# Side-chain changes at the interface of a nanobody and a yeast YjgF-like protein

The starting design was a 118-residue nanobody (VHH) modelled against a YjgF-like protein from Saccharomycetales. Nothing was measured in the laboratory: all structures and all effects on binding are computed predictions. Residues are numbered sequentially along each chain, without an antibody numbering scheme.

Target sequence: MSNTIEKLSWGSIGKSEHPLLAPAYSFENLVYTSGSIGANEDGTFPPTAAAQAENAIKGLQKVLQAAGSDLDMVLKVLLFVNKSEDAAAVNAVYKKYFPSMPGRSCILVGFPNPEILVELECVAVKKSKAKL

Starting nanobody: QVQLVESGGGLVQAGGSLRLSCVVSGSISSFSILGWYRQAPGKQRELVAAIIGETDTVYVDSVKGRFTISKDNAKKTVYLQMNSLKPEDTADYFCNLKYWSLGSPEVWGQGTQVTVSS

Computed backbone of the complex, before any changes:
């Protein structure tokens, strides 16, 4: 039984080292990600929660893939939405990427940057090399 | 849209000091992490120092006790005071902005060259 934890490097997703957090940690076959927000590559935020949700989920997928997982291996999602009126649009995007319907909490929150409308994080399982 | 402009690089003798400045234009928030990175020829860009939020600082071990990062919110300027400079500090120095989340943008300045002669 191993107690080894594994930090995913920022370099593995083509990013520079972050001084506060890692993209994800793994313990055994479990992957725990940081929260993902939906900024564009140029540093701007899309004006809609739906567009931000799409960007945030794609960023999360990149982290999961670098950790040996993917969106179809997610067990649990924490979804943070700023405005209740955005929830339906965010859920419409969410359904496209999470057809497996993992366990989920969806919470209304304030963000320190008012341009942020959505953030999510997840726990996932690494893909097995062994056949079942 | 955020832009970062570095200045203050140059040639300095070993043991000397230099102060780098990075002027931030555009909107920044308390959710920001402002930092200095450096890249020597043929090497990967590495973190040197960062300010997280208002006062929390991080330094790479090779510069602890010699470099000090600070900021002036009124001037929207981040500083790197570099003391006791060594030839191995020779690099291009880049100002950077990140947020506290995965998927945050990375905003870079154009860089400023520091050369430390022996």
């Amino acid at each position: 039984m191993s107690n080894t934890i594994e930090k995913l490097s920022w370099g593995s997703i083509g990013k520079s080292e972050h001084p506060l957090l890692a993209p994800a940690y793994s313990f055994e076959n479990l992957v725990y990600t940081s929260g993902s927000i939906g900024a564009n590559e140029d540093g701007t935020f899309p004006p809609t929660a739906a567009a931000q949700a799409e960007n945030a989920i794609k960023g999360l997928q990149k982290v999961l893939q670098a950790a040996g997982s993917d969106l179809d291996m997610v067990l649990k999602v924490l979804l943070f939405v700023n405005k209740s009126e955005d929830a339906a649009a965010v859920n419409a995007v969410y359904k496209k990427y999470f057809p497996s319907m993992p366990g989920r909490s969806c919470i209304l929150v304030g963000f320190p940057n008012p341009e942020i409308l959505v953030e999510l994080e997840c726990v996932a399982v690494k893909k097995s090399k062994a056949k079942l | 849209q955020v832009q970062l402009v570095e200045s203050g690089g140059g040639l300095v003798q070993a043991g000397g000091s230099l102060r780098l400045s990075c002027v931030v234009s555009g909107s920044i928030s308390s959710f920001s992490i402002l930092g200095w990175y450096r890249q020597a020829p043929g090497k990967q860009r590495e973190l040197v120092a960062a300010i997280i939020g208002e006062t929390d600082t991080v330094y790479v071990d090779s510069v602890k006790g010699r470099f000090t990062i600070s900021k002036d919110n009124a001037k929207k300027t981040v500083y790197l005071q570099m003391n006791s400079l060594k030839p191995e500090d020779t690099a291009d120095y880049f100002c950077n902005l990140k947020y506290w989340s995965l998927g945050s943008p990375e905003v870079w300045g154009q860089g400023t060259q520091v050369t430390v002669s022996s």

The nanobody sat mainly on target loops. Its CDR3 ran alongside target residues 34–39, where binder L102 formed backbone hydrogen bonds with G35 and I37 and set its side chain among the target's W10, P23, S34, S36 and V63. Beside it, binder S101 hydrogen-bonded to target E119. The target loop from K15 to L20 lay against a surface drawn from all three CDRs and the framework, while F31 in CDR1 reached target P112 and I116. Each variant was made from the running best, initially this design.

1. The first variant combined S29Q in CDR1 with W100Y in CDR3. S29 had grazed target N113, and W100 had rested on target L20. Scored against the running best, the variant was predicted to bind better, and both changes were carried forward. Y100 kept the L20 contact, whereas Q29 had no stable partner. A smaller aromatic ring appeared sufficient beside the leucine, but the contacts did not explain the gain, and neither change could be credited alone.

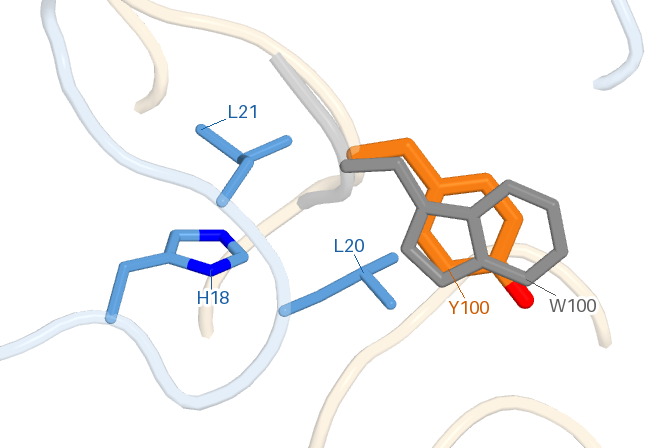
W100Y is shown near target H18, L20 and L21, with the old side chain gray, the new one orange and the target's residues blue, as in all the close-ups. Dashes in these pictures mark polar contacts in a single prediction; the discussion ignores those that don't recur across predictions.

2. V58Y in CDR2 was made together with S101L, P105L and E106H in CDR3. V58 had touched target P19, S101 had met target I37 and bonded to E119, P105 had lain on target A39 and G43, and E106 had contacted target K15 and bonded to S16. If tested, this variant would be expected to come out far behind the running best. It could not be placed reliably on the target. Replacing the hydrogen-bonding groups at 101 and 106 may have contributed, although the added bulk at 58 and 105 was also a possible cause.

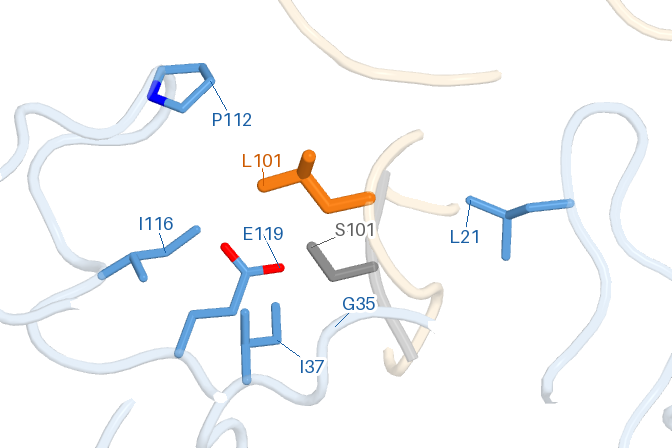
S101L is shown with target L21, G35, I37, P112, I116 and E119.

3. The next changes were F31T, A50Y, L102V and P105L. F31 had covered target P112 to P114, A50 had touched target P19, L102 had occupied the pocket by target P23 and V63, and P105 had met target A39 and G43. Together they probably impaired binding severely, according to the model. Again no dependable binding mode emerged. Both this variant and the previous one lacked P105, whose ring restricts the loop backbone, but the other changes prevented singling it out.

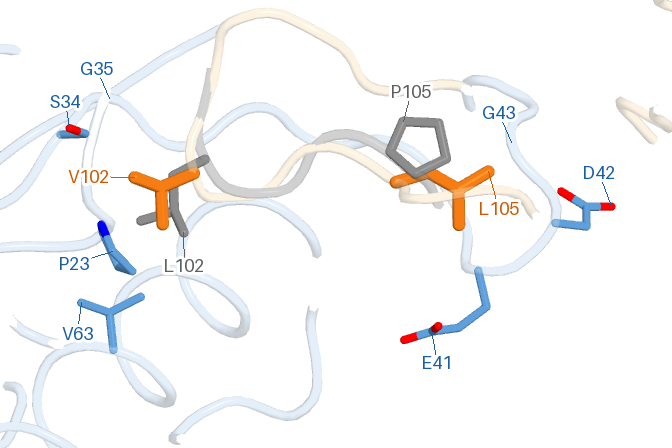
L102V and P105L are shown with target P23, S34, G35, E41, D42, G43 and V63.

4. L102I alone altered the branching of the side chain lodged among target W10, P23, S34, S36 and V63. The computed binding call was essentially unchanged, and the running best stood. I102 lost contact with W10 but retained the rest of the pocket and the backbone bonds to target G35 and I37. The site seemed to accept either isomer, as might be expected from their similar size and hydrophobicity.

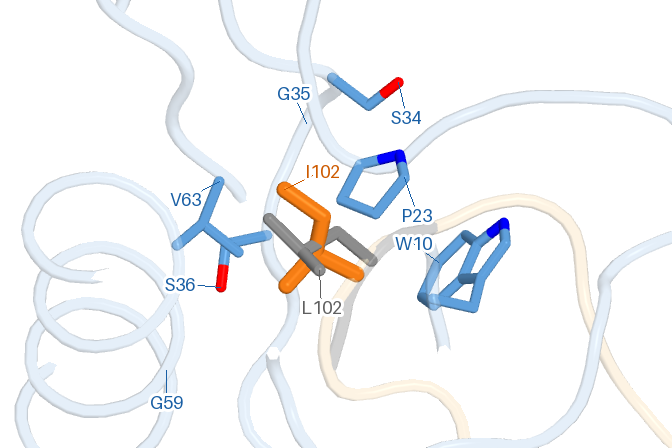
L102I is shown with target W10, P23, S34, G35, S36, G59 and V63.

5. L102I returned alongside S32N, K98Q and G103N. L102 had sat in its pocket, and S32 had lacked a steady partner. K98 had bonded to target S16 and leaned on H18 and P19, while G103 had only skimmed target I37 and A39. Predicted binding was judged better, and all four changes entered the running best. N103 now hydrogen-bonded to the target backbone at I37 and N55, and I102 additionally reached target L60. Q98 kept H18, N32 brushed target P112, and the bond from binder S101 to target E119 disappeared. An amide able to engage exposed backbone was a plausible source of the gain, though this variant did not isolate it.

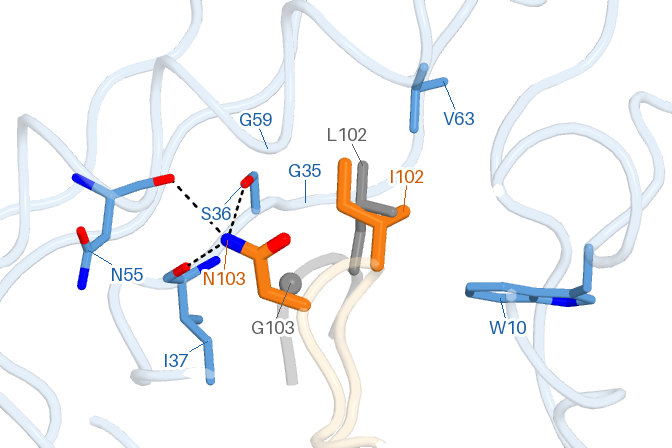
L102I and G103N are shown with target W10, G35, S36, I37, N55, G59 and V63.

6. Y99Q and I102N placed amides at two CDR3 positions. Y99 had touched target I37, A39 and F45 and bonded to the backbone of G43, and I102 had filled the pocket. In a test, the pair should come out behind the running best, by the model's prediction. Q99 found a hydrogen bond to target N113 but gave up A39, G43 and F45. N102 stayed in the pocket, bonding to the backbone of target P23 and S34. The new polar contacts may not have repaid the loss of nonpolar packing and the cost of removing water from the amides.

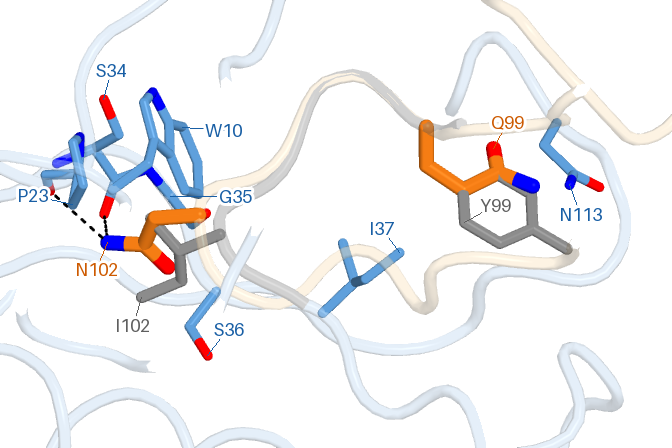
I102N and Y99Q are shown with target W10, P23, S34, G35, S36, I37 and N113.

7. Q98R restored a positive charge at a binder position where glutamine had rested on target H18. In the model it probably made no difference to binding, and Q98 was retained. R98 kept H18 and added hydrogen bonds to the backbone of target S16 and E17. Such bonds may have only offset the cost of ordering and desolvating a long, charged side chain.

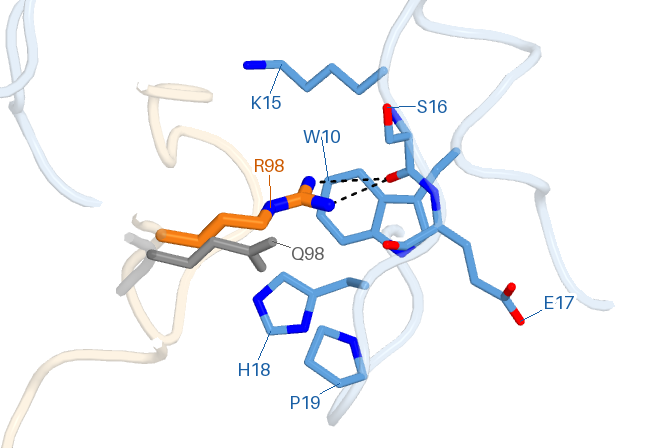
Q98R is shown with target W10, K15, S16, E17, H18 and P19.

8. Three CDR1 changes, Q29S, N32T and L34I, accompanied I102A. Of the CDR1 residues, only N32 had approached the target, lightly at P112, whereas I102 had reached into the pocket as far as target L60 and V63. The predicted binding call was about the same, so none was adopted. A102 touched only target P23 and S34 but preserved its backbone bond with G35, and binder F31 gained contacts with target P112, N113 and I116. Either a full pocket was less important than the backbone pairing, or the CDR1 changes compensated.

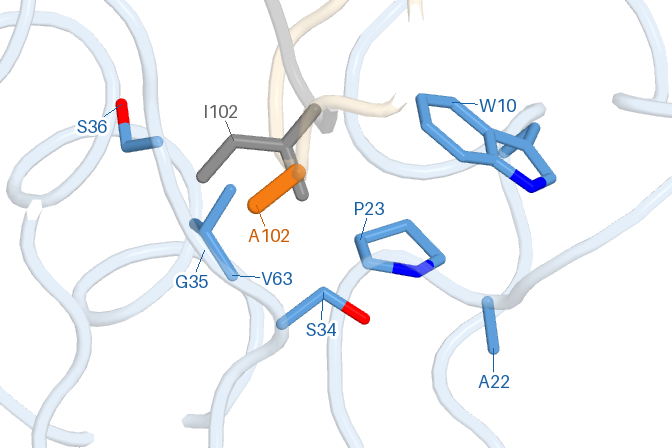
I102A is shown with target W10, A22, P23, S34, G35, S36 and V63.

9. S104A removed a hydroxyl from a CDR3 residue whose backbone had bonded to target K15. When scored, the variant was predicted to bind better, and it became the running best. A104 lay against target I37 and no longer bonded to K15. Binder F31 regained target P112 and N113, while binder I33 lost H18 and P19. A methyl group likely suited the neighbouring isoleucine better than a hydroxyl did, although the small rearrangements elsewhere may also have helped.

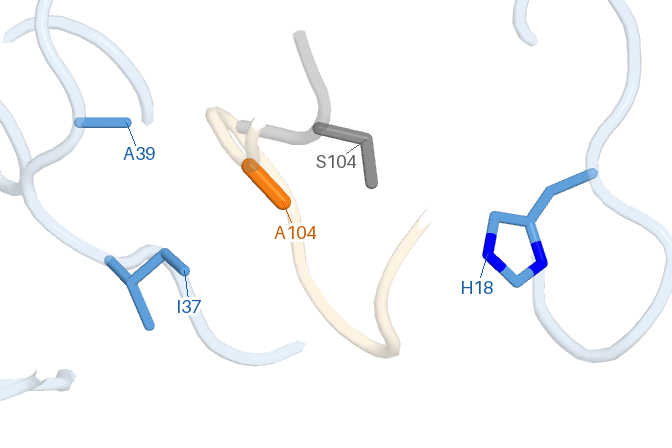
S104A is shown with target H18, I37 and A39.

10. N103L was paired with P105T. N103 had bonded to the backbone of target I37 and A39 and touched G59, and P105 had rested on target A39, G43 and F45. If assayed, this variant would be expected to fall far behind the running best. L103 touched I37 and A39 but could offer them no side-chain hydrogen bonds. T105 moved toward target N40 and E41, and binder A104 left I37. Losing the amide, the proline's rigidity or both had apparently disturbed the seating of the loop.

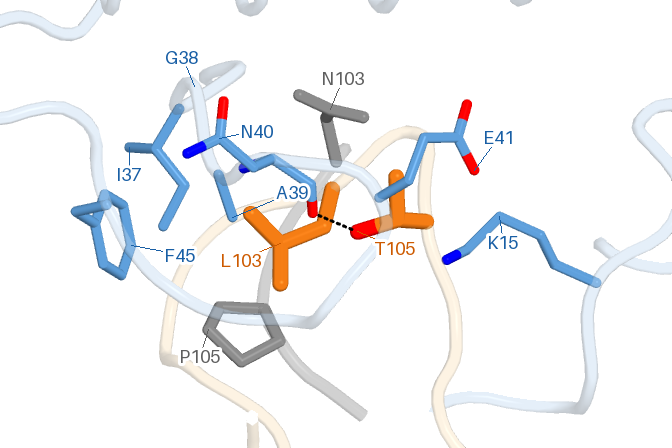
N103L and P105T are shown with target K15, I37, G38, A39, N40, E41 and F45.

11. N103S alone shortened the binder side chain that had linked the backbone of target I37 and A39. The prediction was that it probably weakened binding greatly. S103 retained the I37 bond and the G59 contact and added a bond to target S36, but it lost A39. Binder F31 and S101 also lost contacts. Polarity by itself seemed insufficient, perhaps because serine lacked the reach and geometry of the amide.

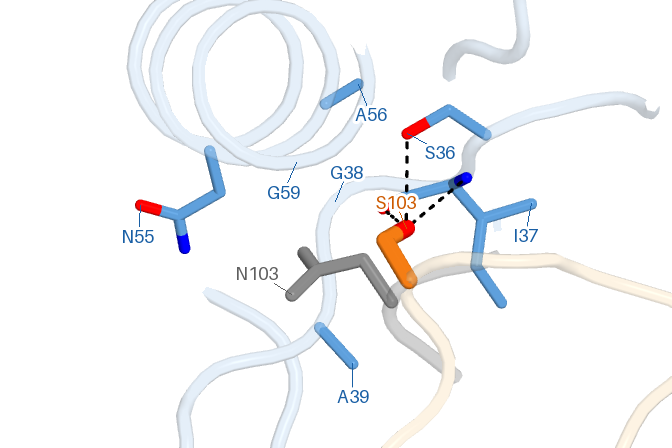
N103S is shown with target S36, I37, G38, A39, N55, A56 and G59.

12. N103Y put an aromatic ring in place of the same asparagine, beside target I37, A39 and G59. The computed binding call was much weakened relative to the running best. Y103 touched A39 and bonded through its backbone to target K15, but the original hydrogen bonds and the G59 contact were gone. The ring was probably too large for the space that asparagine had occupied. Together with the serine result, this pointed to a need for both the right size and the right hydrogen-bonding groups.

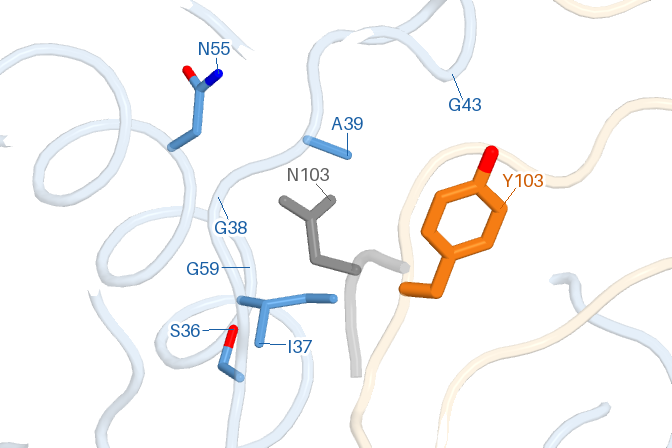
N103Y is shown with target S36, I37, G38, A39, G43, N55 and G59.

13. Q98I introduced a branched hydrocarbon where glutamine had by now only brushed target H18 and P19. Its predicted binding was judged far worse than that of the running best. I98 made firmer contact with both residues and nothing was lost elsewhere, so the contacts did not account for the drop. Since lysine, glutamine and arginine had all been accommodated, the position may have required a flexible, polar-tipped side chain without branching near the backbone.

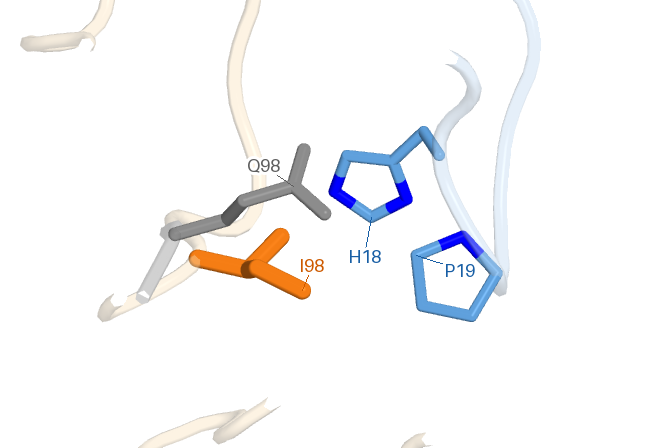
Q98I is shown with target H18 and P19.

14. Y99R and Y100I replaced the adjacent CDR3 tyrosines. Y99 had contacted target I37, N113 and I116, and Y100 had spanned target L20 and P112. On testing, the variant would be expected to trail the running best by a wide margin. R99 kept I37 and its backbone bond to target H18 but turned toward G43 and F45, while I100 touched target L20 and L21. Both positions, along with binder F31, lost hold of the target's 112–116 loop, suggesting that the rings had helped bridge to it.

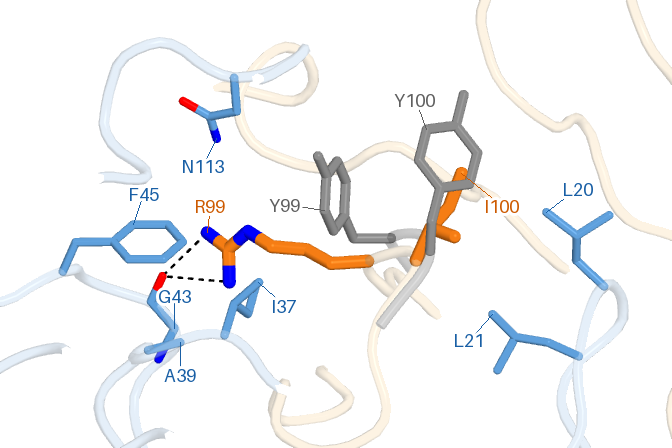
Y99R and Y100I are shown with target L20, L21, I37, A39, G43, F45 and N113.

15. Q98R, Y100A, I102P and N103G were combined in CDR3. Q98 had grazed target H18 and P19, Y100 had touched target L20 and P112, and I102 and N103 had bonded to the backbone between target G35 and A39. The set probably impaired binding severely, as modelled. The nanobody shifted on the target, and A100 and G103 made only faint contacts. R98 again bonded to target S16 and E17. P102 remained in the pocket without the bonds to G35 and I37, consistent with proline's lack of a backbone NH. Any of these losses could have contributed.

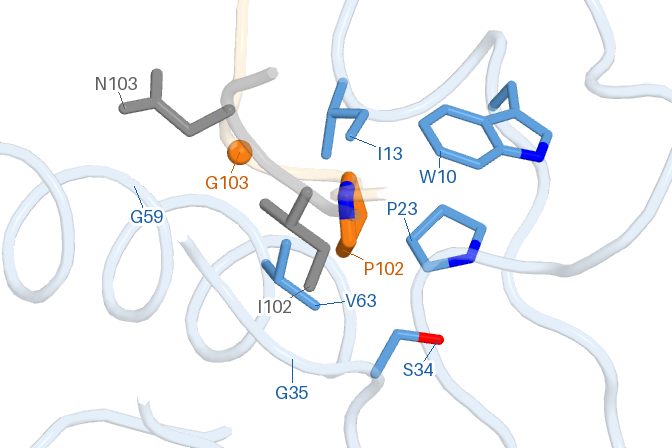
I102P and N103G are shown with target W10, I13, P23, S34, G35, G59 and V63.

16. A50I, Y99D, S101R and I102L were made together. A50 had touched target P19, Y99 had met target I37, N113 and I116, S101 had bonded to target E119, and I102 had held the pocket. The predicted binding call was greatly weakened. I50 kept P19, L102 preserved the pocket and backbone contacts, and R101 formed a salt bridge with E119, but D99 made only slight contact with the target. Leucine had already been tolerated at 102, so likelier causes were a charge replacing the ring at 99 or crowding at 50 or 101.

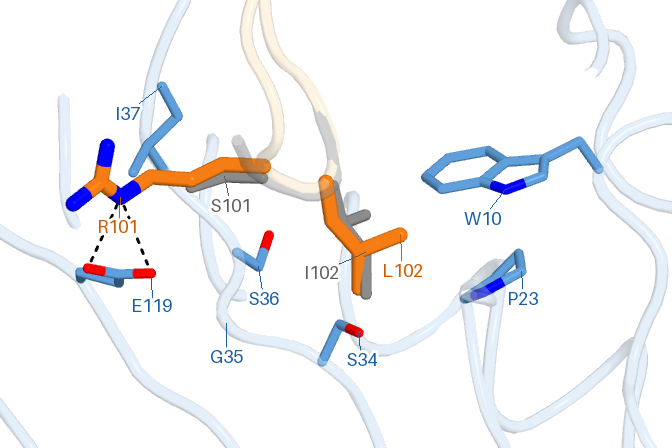
I102L and S101R are shown with target W10, P23, S34, G35, S36, I37 and E119.

17. I33L exchanged isomers at a CDR1 position that had rested on target L20. Scored against the running best, it was predicted to bind far worse. L33 touched target H18 and P19 in place of L20, and binder F31 and Y99 both lost target N113. Isoleucine's shape may have been needed to meet L20 and position the neighbouring loops, although the drop was large for such modest changes in contact.

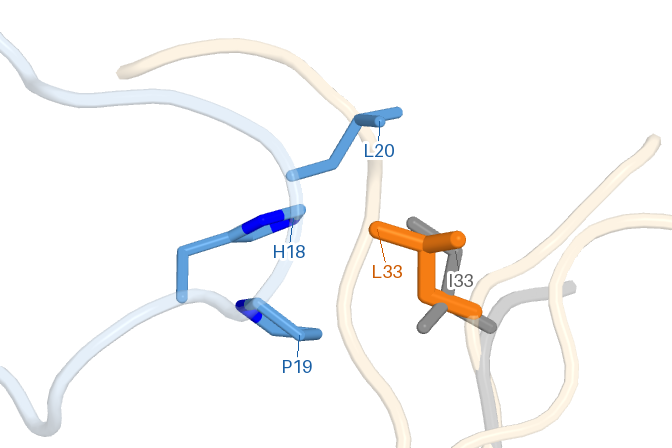
I33L is shown with target H18, P19 and L20.

The best design overall was variant 9, which carried S29Q, S32N, K98Q, W100Y, L102I, G103N and S104A. It was predicted to bind far better than the starting design, and its interface was modelled with confidence.

Final nanobody: QVQLVESGGGLVQAGGSLRLSCVVSGSIQSFNILGWYRQAPGKQRELVAAIIGETDTVYVDSVKGRFTISKDNAKKTVYLQMNSLKPEDTADYFCNLQYYSINAPEVWGQGTQVTVSS

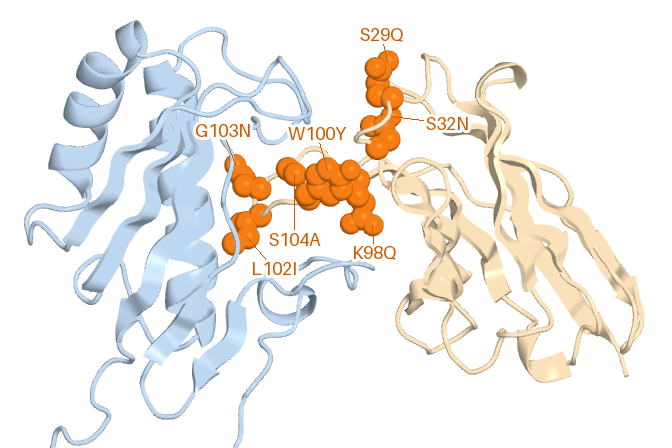
The whole final complex is shown with the target pale blue, the binder pale orange and the side chains that differ from the start as orange spheres.

Taken together, the predictions favored a CDR3 fitted closely against target residues 34–39. Binder position 102 paired with the target backbone there and accepted leucine or isoleucine in the pocket by target P23 and V63, with alanine tolerated in one combination. The clearest preferences in this stretch were asparagine at 103, bonding to the backbone of target I37 and A39, and alanine over serine at 104, against I37. Around them, the favored designs kept serine at 101 near target E119, proline at 105 by target A39 and G43, and aromatic rings at 31, 99 and 100 toward target L20 and the 112–116 loop, although these were tested only in combinations. Beside the target's H18–L20 segment, the predictions favored isoleucine at binder position 33 and glutamine or arginine at 98.

The changes to avoid, on the same predictions, were serine or tyrosine at 103, isoleucine at 98 and leucine at 33. Replacing the ring at 99 with a polar or charged group, or putting asparagine or proline at 102, was also disfavored, though less certainly. Extra hydrogen bonds or a salt bridge did not ensure better predicted binding, which seemed to depend more on side chains whose shape preserved the fit of the loops.